Fitting an antibody to a DUF302 protein

A surface that mixes aromatic, charged and polar groups poses a chemical problem: a binder has to cover the nonpolar parts without stranding their polar neighbors. Such was this largely helical site on a DUF302 domain-containing protein from Catenuloplanes. Every binding effect here should be read as a prediction from modeled structures, with nothing measured.

Target: MSATARHLAFALQALGETTNDVAEFLTAGGWTGLRSDGRACPIAIYLSSVVPNISDVYVTPYELVVVTADGEEIDTVLPVGPSDFVSAFDDGAYDDLAAVITDEFGEVTDDLER

Starting antibody Fv: VH: QVQLQESGPGLVAPSQSLSITCTVSGFSSTDYDDNWVRQPPGKGLEWLGMILFNGIEFYNSALKSRLSISKDNSKSQVFLKMNSLHTDDTARYYCARDDGEVLEYWGQGTTLTVSS VL: DIVLTQSPASLSASVGETVTITCRASGNIEGYLAWYQQKQGKSPQLLVYYATSLADGVPSRFSGSGSGTQYSLKINSLQPDDFGSYYCQHDYTPPLTFGGGTKLEIK

Structure prediction before any mutation:
Amino acid sequence: MSATARHLAFALQALGETTNDVAEFLTAGGWTGLRSDGRACPIAIYLSSVVPNISDVYVTPYELVVVTADGEEIDTVLPVGPSDFVSAFDDGAYDDLAAVITDEFGEVTDDLER
Amino acid sequence: QVQLQESGPGLVAPSQSLSITCTVSGFSSTDYDDNWVRQPPGKGLEWLGMILFNGIEFYNSALKSRLSISKDNSKSQVFLKMNSLHTDDTARYYCARDDGEVLEYWGQGTTLTVSS
Amino acid sequence: DIVLTQSPASLSASVGETVTITCRASGNIEGYLAWYQQKQGKSPQLLVYYATSLADGVPSRFSGSGSGTQYSLKINSLQPDDFGSYYCQHDYTPPLTFGGGTKLEIK
């Protein structure tokens, strides 16, 4: 019954209902992230950016945990579309949403994946 | 204290586009979400859409293809655009602002008449 | 989309009477329901939010109740200033639809 919980629920709904809808939404907003990293995946980056008063977020296909700045913990499940997106992204889909690290010459490295 | 005021063209021909501006004044230290609502003469309230403080947008399902909501935070303004107007779009148009939970603040509304 | 059905559509009552207006949702909205009053020629004003909480400055003769899909607004001891239109709205999930309204007229 809080403004944060409402904003979280609406932010999740805005992602869409299918994996492709979620990917298109994230691409349009520029939210890229790391594979297999619940704190830095595209959805975690998105939620941290658009939901106010969040101090921590953790996203898997099966669980969403948000800690508010006031210390409240919200533990819930992802909607089907976002959940399916996380699974597909962690399996290698949607390369355009994967964050990359570049060296000083603009070449992609994989240091974060190590 | 927060005050909202709508301004729009008043009279528009069918098939043209509507643009209405909501100007918000007063001090605010919290995040707000902005809504558009209309009321045809003698009829009930119809929610048109909203823009969250963070820019996320939602629209009335039946009108979605014709609506656009945007804002300019530097001017404290929220905008409603509606394309392909019909005479059925004749109504009083309100902006309303909420704190993420309730529509506490309403403008006085501006009337749009769609007529040739 | 969640549809809100208000009843009655219109109601006549005398000053001092008690009236109840209902709002039925097509799906569970978990208490995310608000009531608004609109007097003739005026903007809507918030009365109740979260189904039961009175907005600031609203007299205690107004009360909201309900859960799930069924909600009510009760007005005890009607005053002349209470006549006008009443709308429910949910904020459970977009679109944030309104009920069709109830017109409360003086008998």
């Amino acid at each position: 019954m809080s403004a944060t919980a409402r904003h979280l629920a609406f932010a999740l709904q805005a992602l869409g209902e299918t994996t492709n809808d979620v990917a298109e939404f994230l691409t349009a907003g520029g939210w890229t992230g790391l594979r297999s990293d619940g704190r830095a995946c595209p959805i975690a980056i998105y939620l941290s950016s658009v939901v106010p008063n969040i101090s921590d977020v953790y996203v898997t296909p099966y669980e969403l945990v948000v800690v508010t700045a006031d210390g409240e913990e919200i533990d819930t499940v992802l909607p089907v579309g976002p959940s399916d997106f996380v699974s597909a992204f962690d399996d290698g889909a949607y390369d355009d949403l994967a964050a990359v690290i570049t060296d000083e010459f603009g070449e992609v490295t994989d240091d974060l994946e190590r | 204290q927060v005050q909202l005021q709508e301004s729009g063209p008043g009279l528009v021909a069918p098939s043209q586009s509507l643009s209405i501006t909501c100007t918000v004044s007063g001090f605010s230290s919290t995040d707000y979400d902005d809504n558009w609502v209309r009321q045809p003469p003698g009829k009930g309230l119809e929610w048109l859409g909203m823009i969250l403080f963070n820019g996320i947008e939602f629209y009335n399902s039946a009108l979605k293809s014709r609506l656009s909501i945007s804002k300019d935070n530097s001017k404290s303004q929220v905008f409603l655009k509606m394309n392909s107007l019909h005479t059925d779009d004749t109504a009083r148009y309100y902006c309303a602002r909420d704190d993420g939970e309730v529509l506490e603040y309403w403008g006085q509304g501006t009337t749009l008449t769609v007529s040739s | 989309d969640i549809v809100l059905t208000q009843s009655p559509a219109s109601l006549s009552a005398s000053v001092g009477e008690t009236v109840t207006i209902t709002c039925r949702a097509s799906g569970n909205i978990e208490g995310y329901l608000a009531w608004y009053q609109q007097k003739q020629g005026k903007s809507p004003q918030l009365l109740v939010y979260y189904a039961t909480s009175l907005a600031d400055g609203v007299p205690s003769r107004f009360s909201g109740s309900g859960s799930g899909t069924q909600y009510s607004l009760k007005i005890n001891s009607l005053q002349p200033d209470d006549f006008g239109s009443y709308y429910c709205q949910h904020d459970y999930t977009p679109p944030l639809t309104f009920g069709g309204g109830t017109k409360l007229e003086i008998k």

Numbering is sequential along each chain. Binder residues are marked heavy or light, and unmarked residues are the target's.

Initially, heavy Asp33, heavy Asp98 and light Asp91 formed salt bridges with Arg6. Heavy Met50, Leu52 and Phe58 surrounded the target's Phe10, together with light Pro94 and Leu96. Heavy Phe53, Asn54 and Ile56 covered the region around the target's Val50 and Pro52. Each mutant was built on and compared with the incumbent, the best design so far.

Tyrosine in place of heavy Phe58, with arginine in place of light Tyr32, made predicted binding weaker. The tyrosine kept Phe10 but lost Gln13 and Ala14. The arginine lay against Met1 but brought positive charge near Arg6, probably a repulsion. Both changes were dropped.

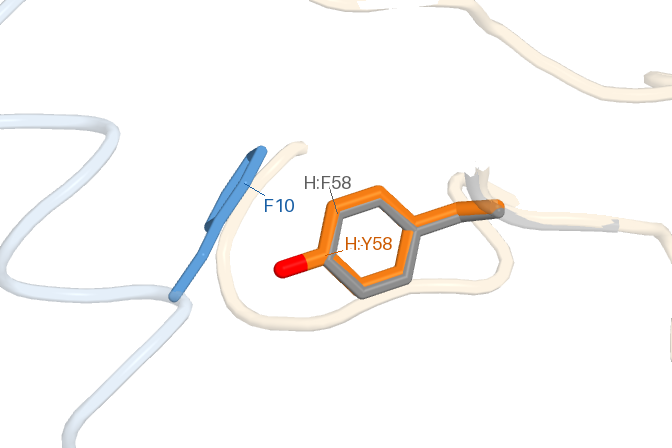
Tyrosine in place of heavy Phe58 near Phe10, with the old binder overlaid on the new pose (old side chain gray, new orange, target blue). In every panel, a dashed line is a polar contact in that particular model; the text counts only contacts that most of the models share.

Introduced together, leucine in place of heavy Glu101 and alanine in place of light Pro94 improved the computed affinity. The leucine, in CDR-H3, touched Met1 instead of Ala3, while the alanine preserved the Phe10 contact and backbone hydrogen bond to Gln13. Removing a charge with no salt bridge to the target may have helped, but neither change was isolated. This mutant became the incumbent.

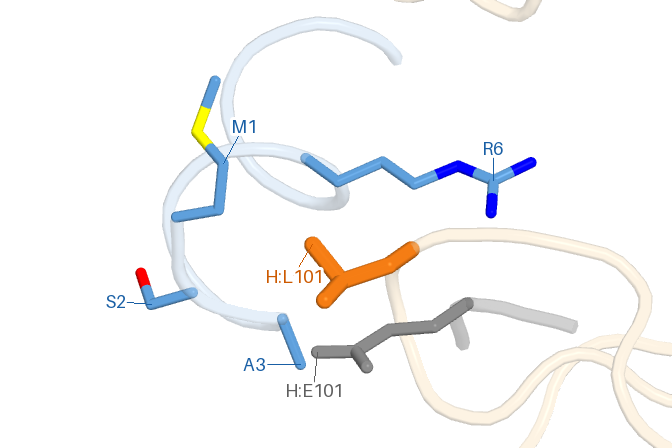
Leucine in place of heavy Glu101, with Met1, Ser2, Ala3 and Arg6.

With glutamate in place of heavy Asp31, the modeled complex was about equally stable. The aspartate in CDR-H1 had only grazed His7. The longer acid reached Pro52 without evident benefit, so the incumbent stayed.

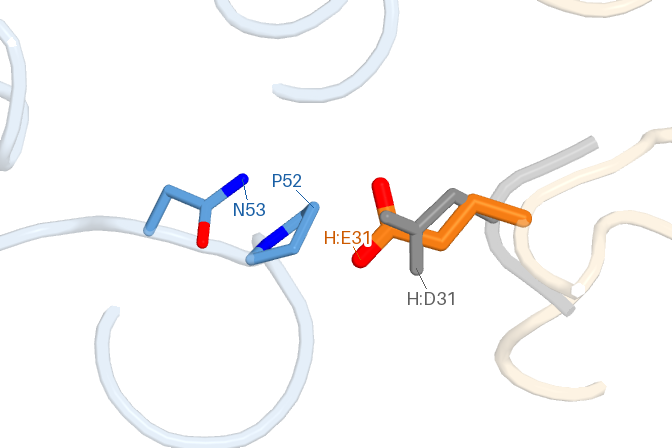
Glutamate in place of heavy Asp31, with Pro52 and Asn53.

Carrying leucine in place of heavy Phe58, and glutamine, glycine and isoleucine in place of light Tyr50, Asp91 and Leu96, the binder formed a weaker predicted interaction than the incumbent. Leucine retained the ring's partners, but the light chain lost its salt bridge to Arg6 and packing against Met1 and Phe10. Those losses seemed the likelier cause, and nothing was kept.

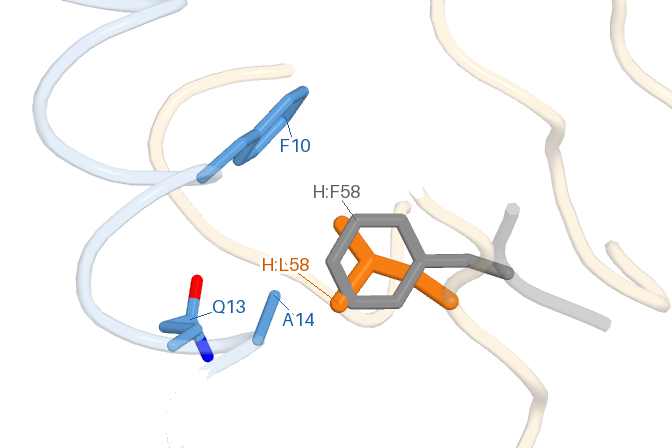
Leucine in place of heavy Phe58, with Phe10, Gln13 and Ala14.

The mutant with glutamine in place of heavy Asp31 was predicted to bind about as tightly as the incumbent. Like glutamate, it exchanged a glancing touch on His7 for contact with Pro52, suggesting that charge mattered little here. Aspartate remained.

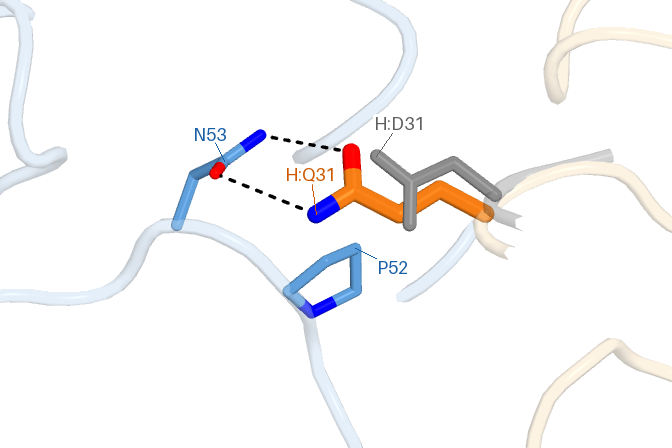
Glutamine in place of heavy Asp31, with Pro52 and Asn53.

The predicted consequence of isoleucine in place of heavy Phe53 was strengthened binding. The ring in CDR-H2 had touched His7 and Pro52, whereas isoleucine touched only Pro52. A compact aliphatic group may have fitted better, though the contacts alone did not explain the gain. The change was kept.

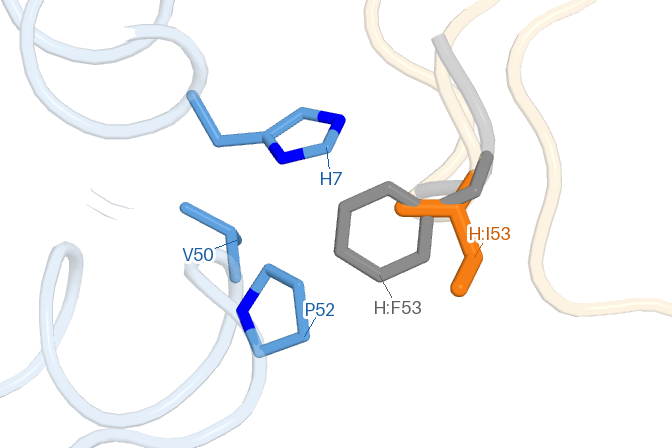
Isoleucine in place of heavy Phe53, with His7, Val50 and Pro52.

Valine in place of heavy Ile56 made computed binding weaker. One carbon shorter, it held Val50 but no longer reached Ala11 or Ala14, and elsewhere heavy Asp98 lost its salt bridge to Arg6. The extra reach apparently mattered, and isoleucine stayed.

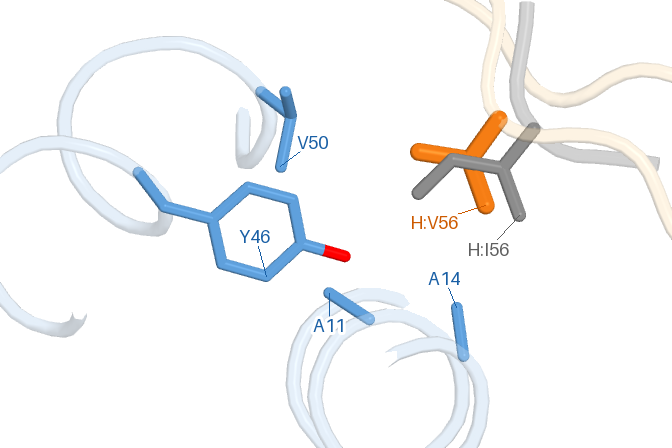
Valine in place of heavy Ile56, with Ala11, Ala14, Tyr46 and Val50.

Introduced together, tryptophan in place of heavy Asp98 and arginine, tryptophan and histidine in place of light Tyr49, Asp91 and Ala94 severely compromised predicted affinity. The complex could not be modeled reliably, leaving the new contacts unknown. Replacing two acidic partners of Arg6 with bulky rings was a plausible cause. The incumbent stood.

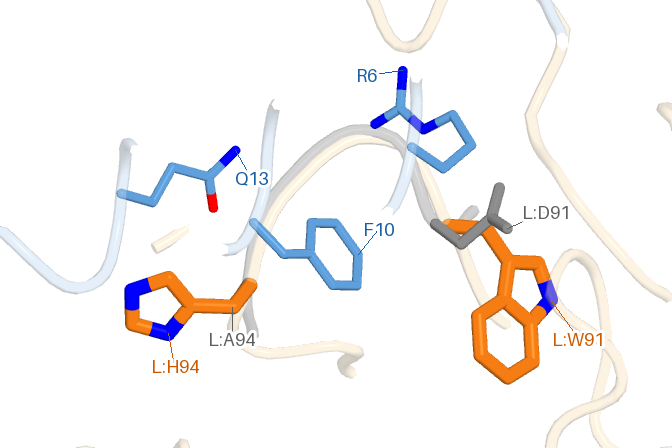
Histidine and tryptophan in place of light Ala94 and Asp91, with the target's Arg6, Phe10 and Gln13.

With lysine and phenylalanine in place of heavy Asp33 and Leu101, and aspartate in place of light Tyr50, the modeled complex was far less stable. Lysine gave up a hydrogen bond to His7 and lay against Phe10, while phenylalanine touched Arg6 without the leucine's backbone hydrogen bond. Light position 50 left Met1, and heavy Asp98 lost its salt bridge. Added positive charge may have disturbed the acids around Arg6. The mutant was discarded.

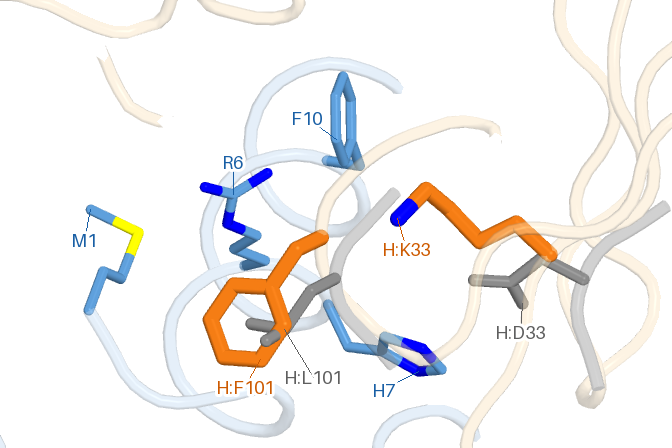
Phenylalanine and lysine in place of heavy Leu101 and Asp33, with the target's Met1, Arg6, His7 and Phe10.

Carrying methionine and alanine in place of heavy Phe58 and Leu101, the binder formed a weaker computed interaction than the incumbent. Methionine lost Ala14, the new alanine lost the backbone hydrogen bond to Arg6, and light Ala94 slipped off Phe10. Both replacements probably filled the interface less well, and neither was kept.

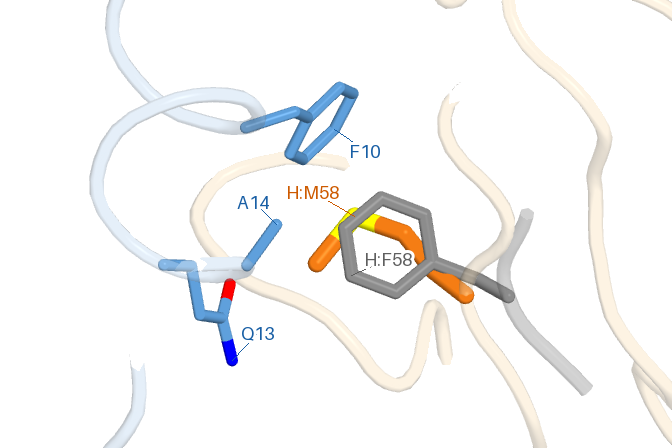
Methionine in place of heavy Phe58, with Phe10, Gln13 and Ala14.

The mutant with leucine in place of heavy Ser29, and leucine, glutamine and glycine in place of light Tyr92, Thr93 and Ala94, was predicted to bind far less tightly. The heavy leucine made no lasting contact, and light positions 92 and 93 merely brushed the target. Glycine kept the backbone bond to Gln13 but lost Phe10. The binder shifted on the site, perhaps because CDR-L3 had loosened, and the incumbent remained.

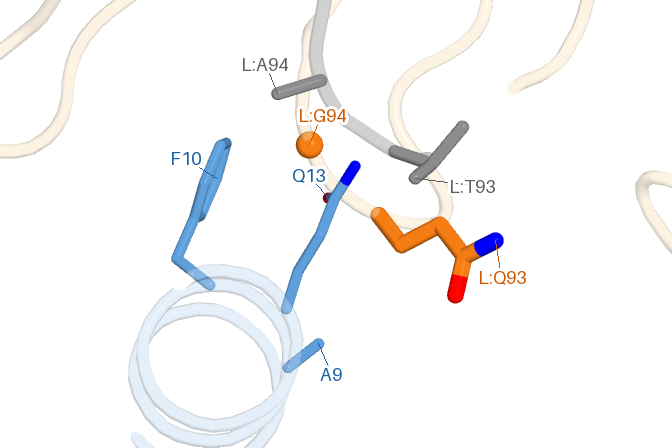
Glycine and glutamine in place of light Ala94 and Thr93, with the target's Ala9, Phe10 and Gln13.

Methionine and tyrosine in place of heavy Phe58 and Leu101 made predicted binding much weaker. Tyrosine hydrogen-bonded to the backbone of Met1 and Ala3, but the bond to Arg6 disappeared, and both the methionine and light Ala94 lost Phe10. The new bonds apparently could not compensate, and the pair was dropped.

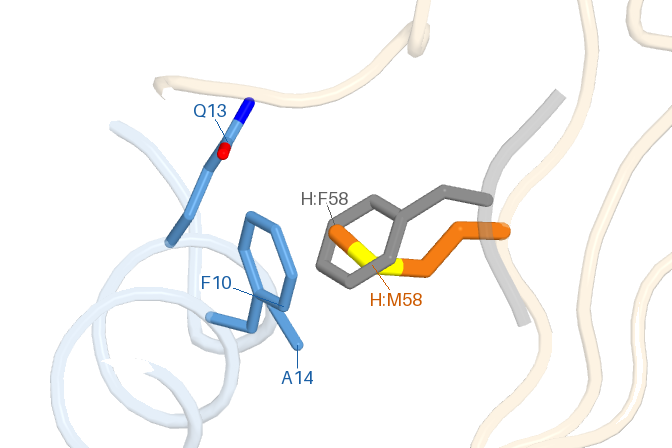
Methionine in place of heavy Phe58, shown with Phe10, Gln13 and Ala14.

Introduced together, methionine and isoleucine in place of heavy Asp33 and Leu103, and valine and serine in place of light Leu33 and Thr52, improved the expected affinity. Methionine traded a hydrogen bond to His7 for packing against Arg6, His7 and Phe10. Nearby, heavy Thr30 gained a hydrogen bond to Asn53, and heavy Asp31 a backbone bond to His7. The other three changes made no lasting target contact, though indirect contributions could not be excluded. All four entered the incumbent.

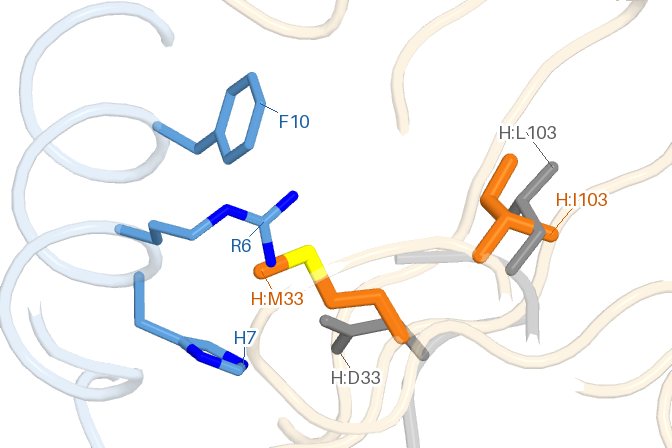
Methionine and isoleucine in place of heavy Asp33 and Leu103, with the target's Arg6, His7 and Phe10.

With histidine in place of both heavy Tyr32 and Phe58, and serine and isoleucine in place of heavy Asp98 and Gly100, the modeled complex was far less stable. Heavy His32 stood clear of the target, and heavy His58 hydrogen-bonded to the backbone of Phe10 instead of packing against it. Isoleucine reached Ala3 and His7, but Arg6 lost the aspartate's salt bridge and the glycine's backbone bond, probably a costly exchange. Nothing was retained.

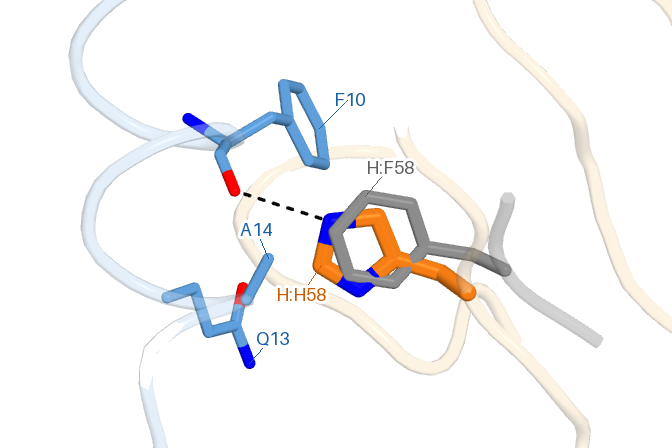
Histidine in place of heavy Phe58, with Phe10, Gln13 and Ala14.

Carrying glutamate in place of heavy Met50 and tryptophan in place of light Tyr50, the binder formed a much weaker predicted interaction. Tryptophan covered Met1 and Ser2, where tyrosine had only skimmed Met1, but glutamate largely lost methionine's contact with Phe10. A carboxylate beside that nonpolar ring was probably expensive to desolvate. The incumbent stayed.

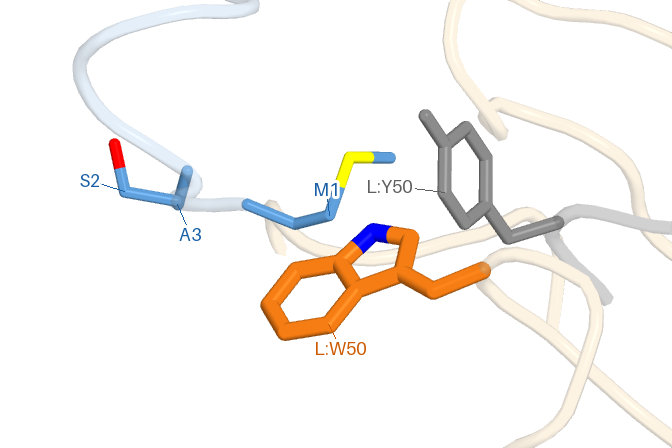
Tryptophan in place of light Tyr50, with Met1, Ser2 and Ala3.

The mutant with alanine in place of heavy Asn54, and glutamine and phenylalanine in place of light Tyr32 and Leu96, was predicted to bind more tightly than the incumbent. Alanine still touched Val50 without asparagine's hydrogen bond, glutamine eased away from Met1, and phenylalanine maintained contact with Phe10. Heavy Leu52, Ile53 and Leu101 gained packing against the target's Phe10, His7 and Ala3, respectively. Better nonpolar fit may have outweighed hydrogen bonds lost here and in CDR-H1. All three changes were kept.

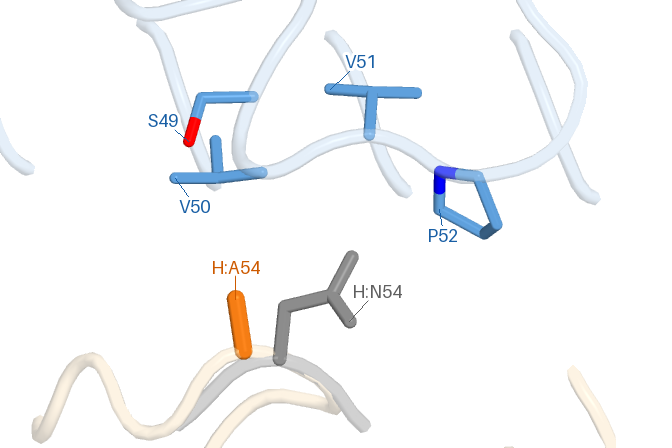
Alanine in place of heavy Asn54, with Ser49, Val50, Val51 and Pro52.

That mutant was the best overall, with a confidently modeled interface and far better predicted binding than the start. It had acquired heavy Met33, Ile53, Ala54, Leu101 and Ile103, and light Gln32, Val33, Ser52, Ala94 and Phe96.

Final design: VH: QVQLQESGPGLVAPSQSLSITCTVSGFSSTDYMDNWVRQPPGKGLEWLGMILIAGIEFYNSALKSRLSISKDNSKSQVFLKMNSLHTDDTARYYCARDDGLVIEYWGQGTTLTVSS VL: DIVLTQSPASLSASVGETVTITCRASGNIEGQVAWYQQKQGKSPQLLVYYASSLADGVPSRFSGSGSGTQYSLKINSLQPDDFGSYYCQHDYTAPFTFGGGTKLEIK

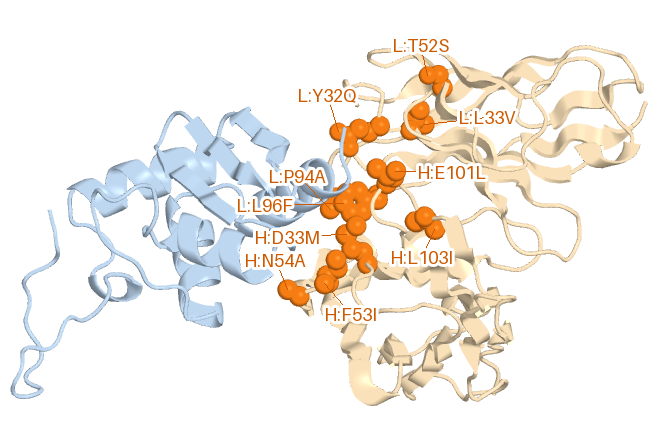
The whole final complex, with the target pale blue, the binder pale orange and side chains differing from the start as orange spheres.

The predictions favored a nonpolar enclosure for Phe10, built from heavy Met33, Met50, Leu52 and Phe58 and light Phe96. For Arg6 they favored acids at heavy 98 and light 91, supported by backbone hydrogen bonds from heavy Gly100 and Leu101. Aliphatic side chains at heavy 53, 54 and 56 suited the patch around the target's Val50 and Pro52, while the CDR-L3 backbone held Gln13.

They argued against shortening heavy Ile56 and, less directly because those changes came in groups, against replacing heavy Phe58, removing the acids paired with Arg6, or putting lysine at heavy 33 or glutamate at heavy 50. Extra contacts at the target's amino terminus did not rescue mutants that lost Phe10 packing from heavy 50 or 58.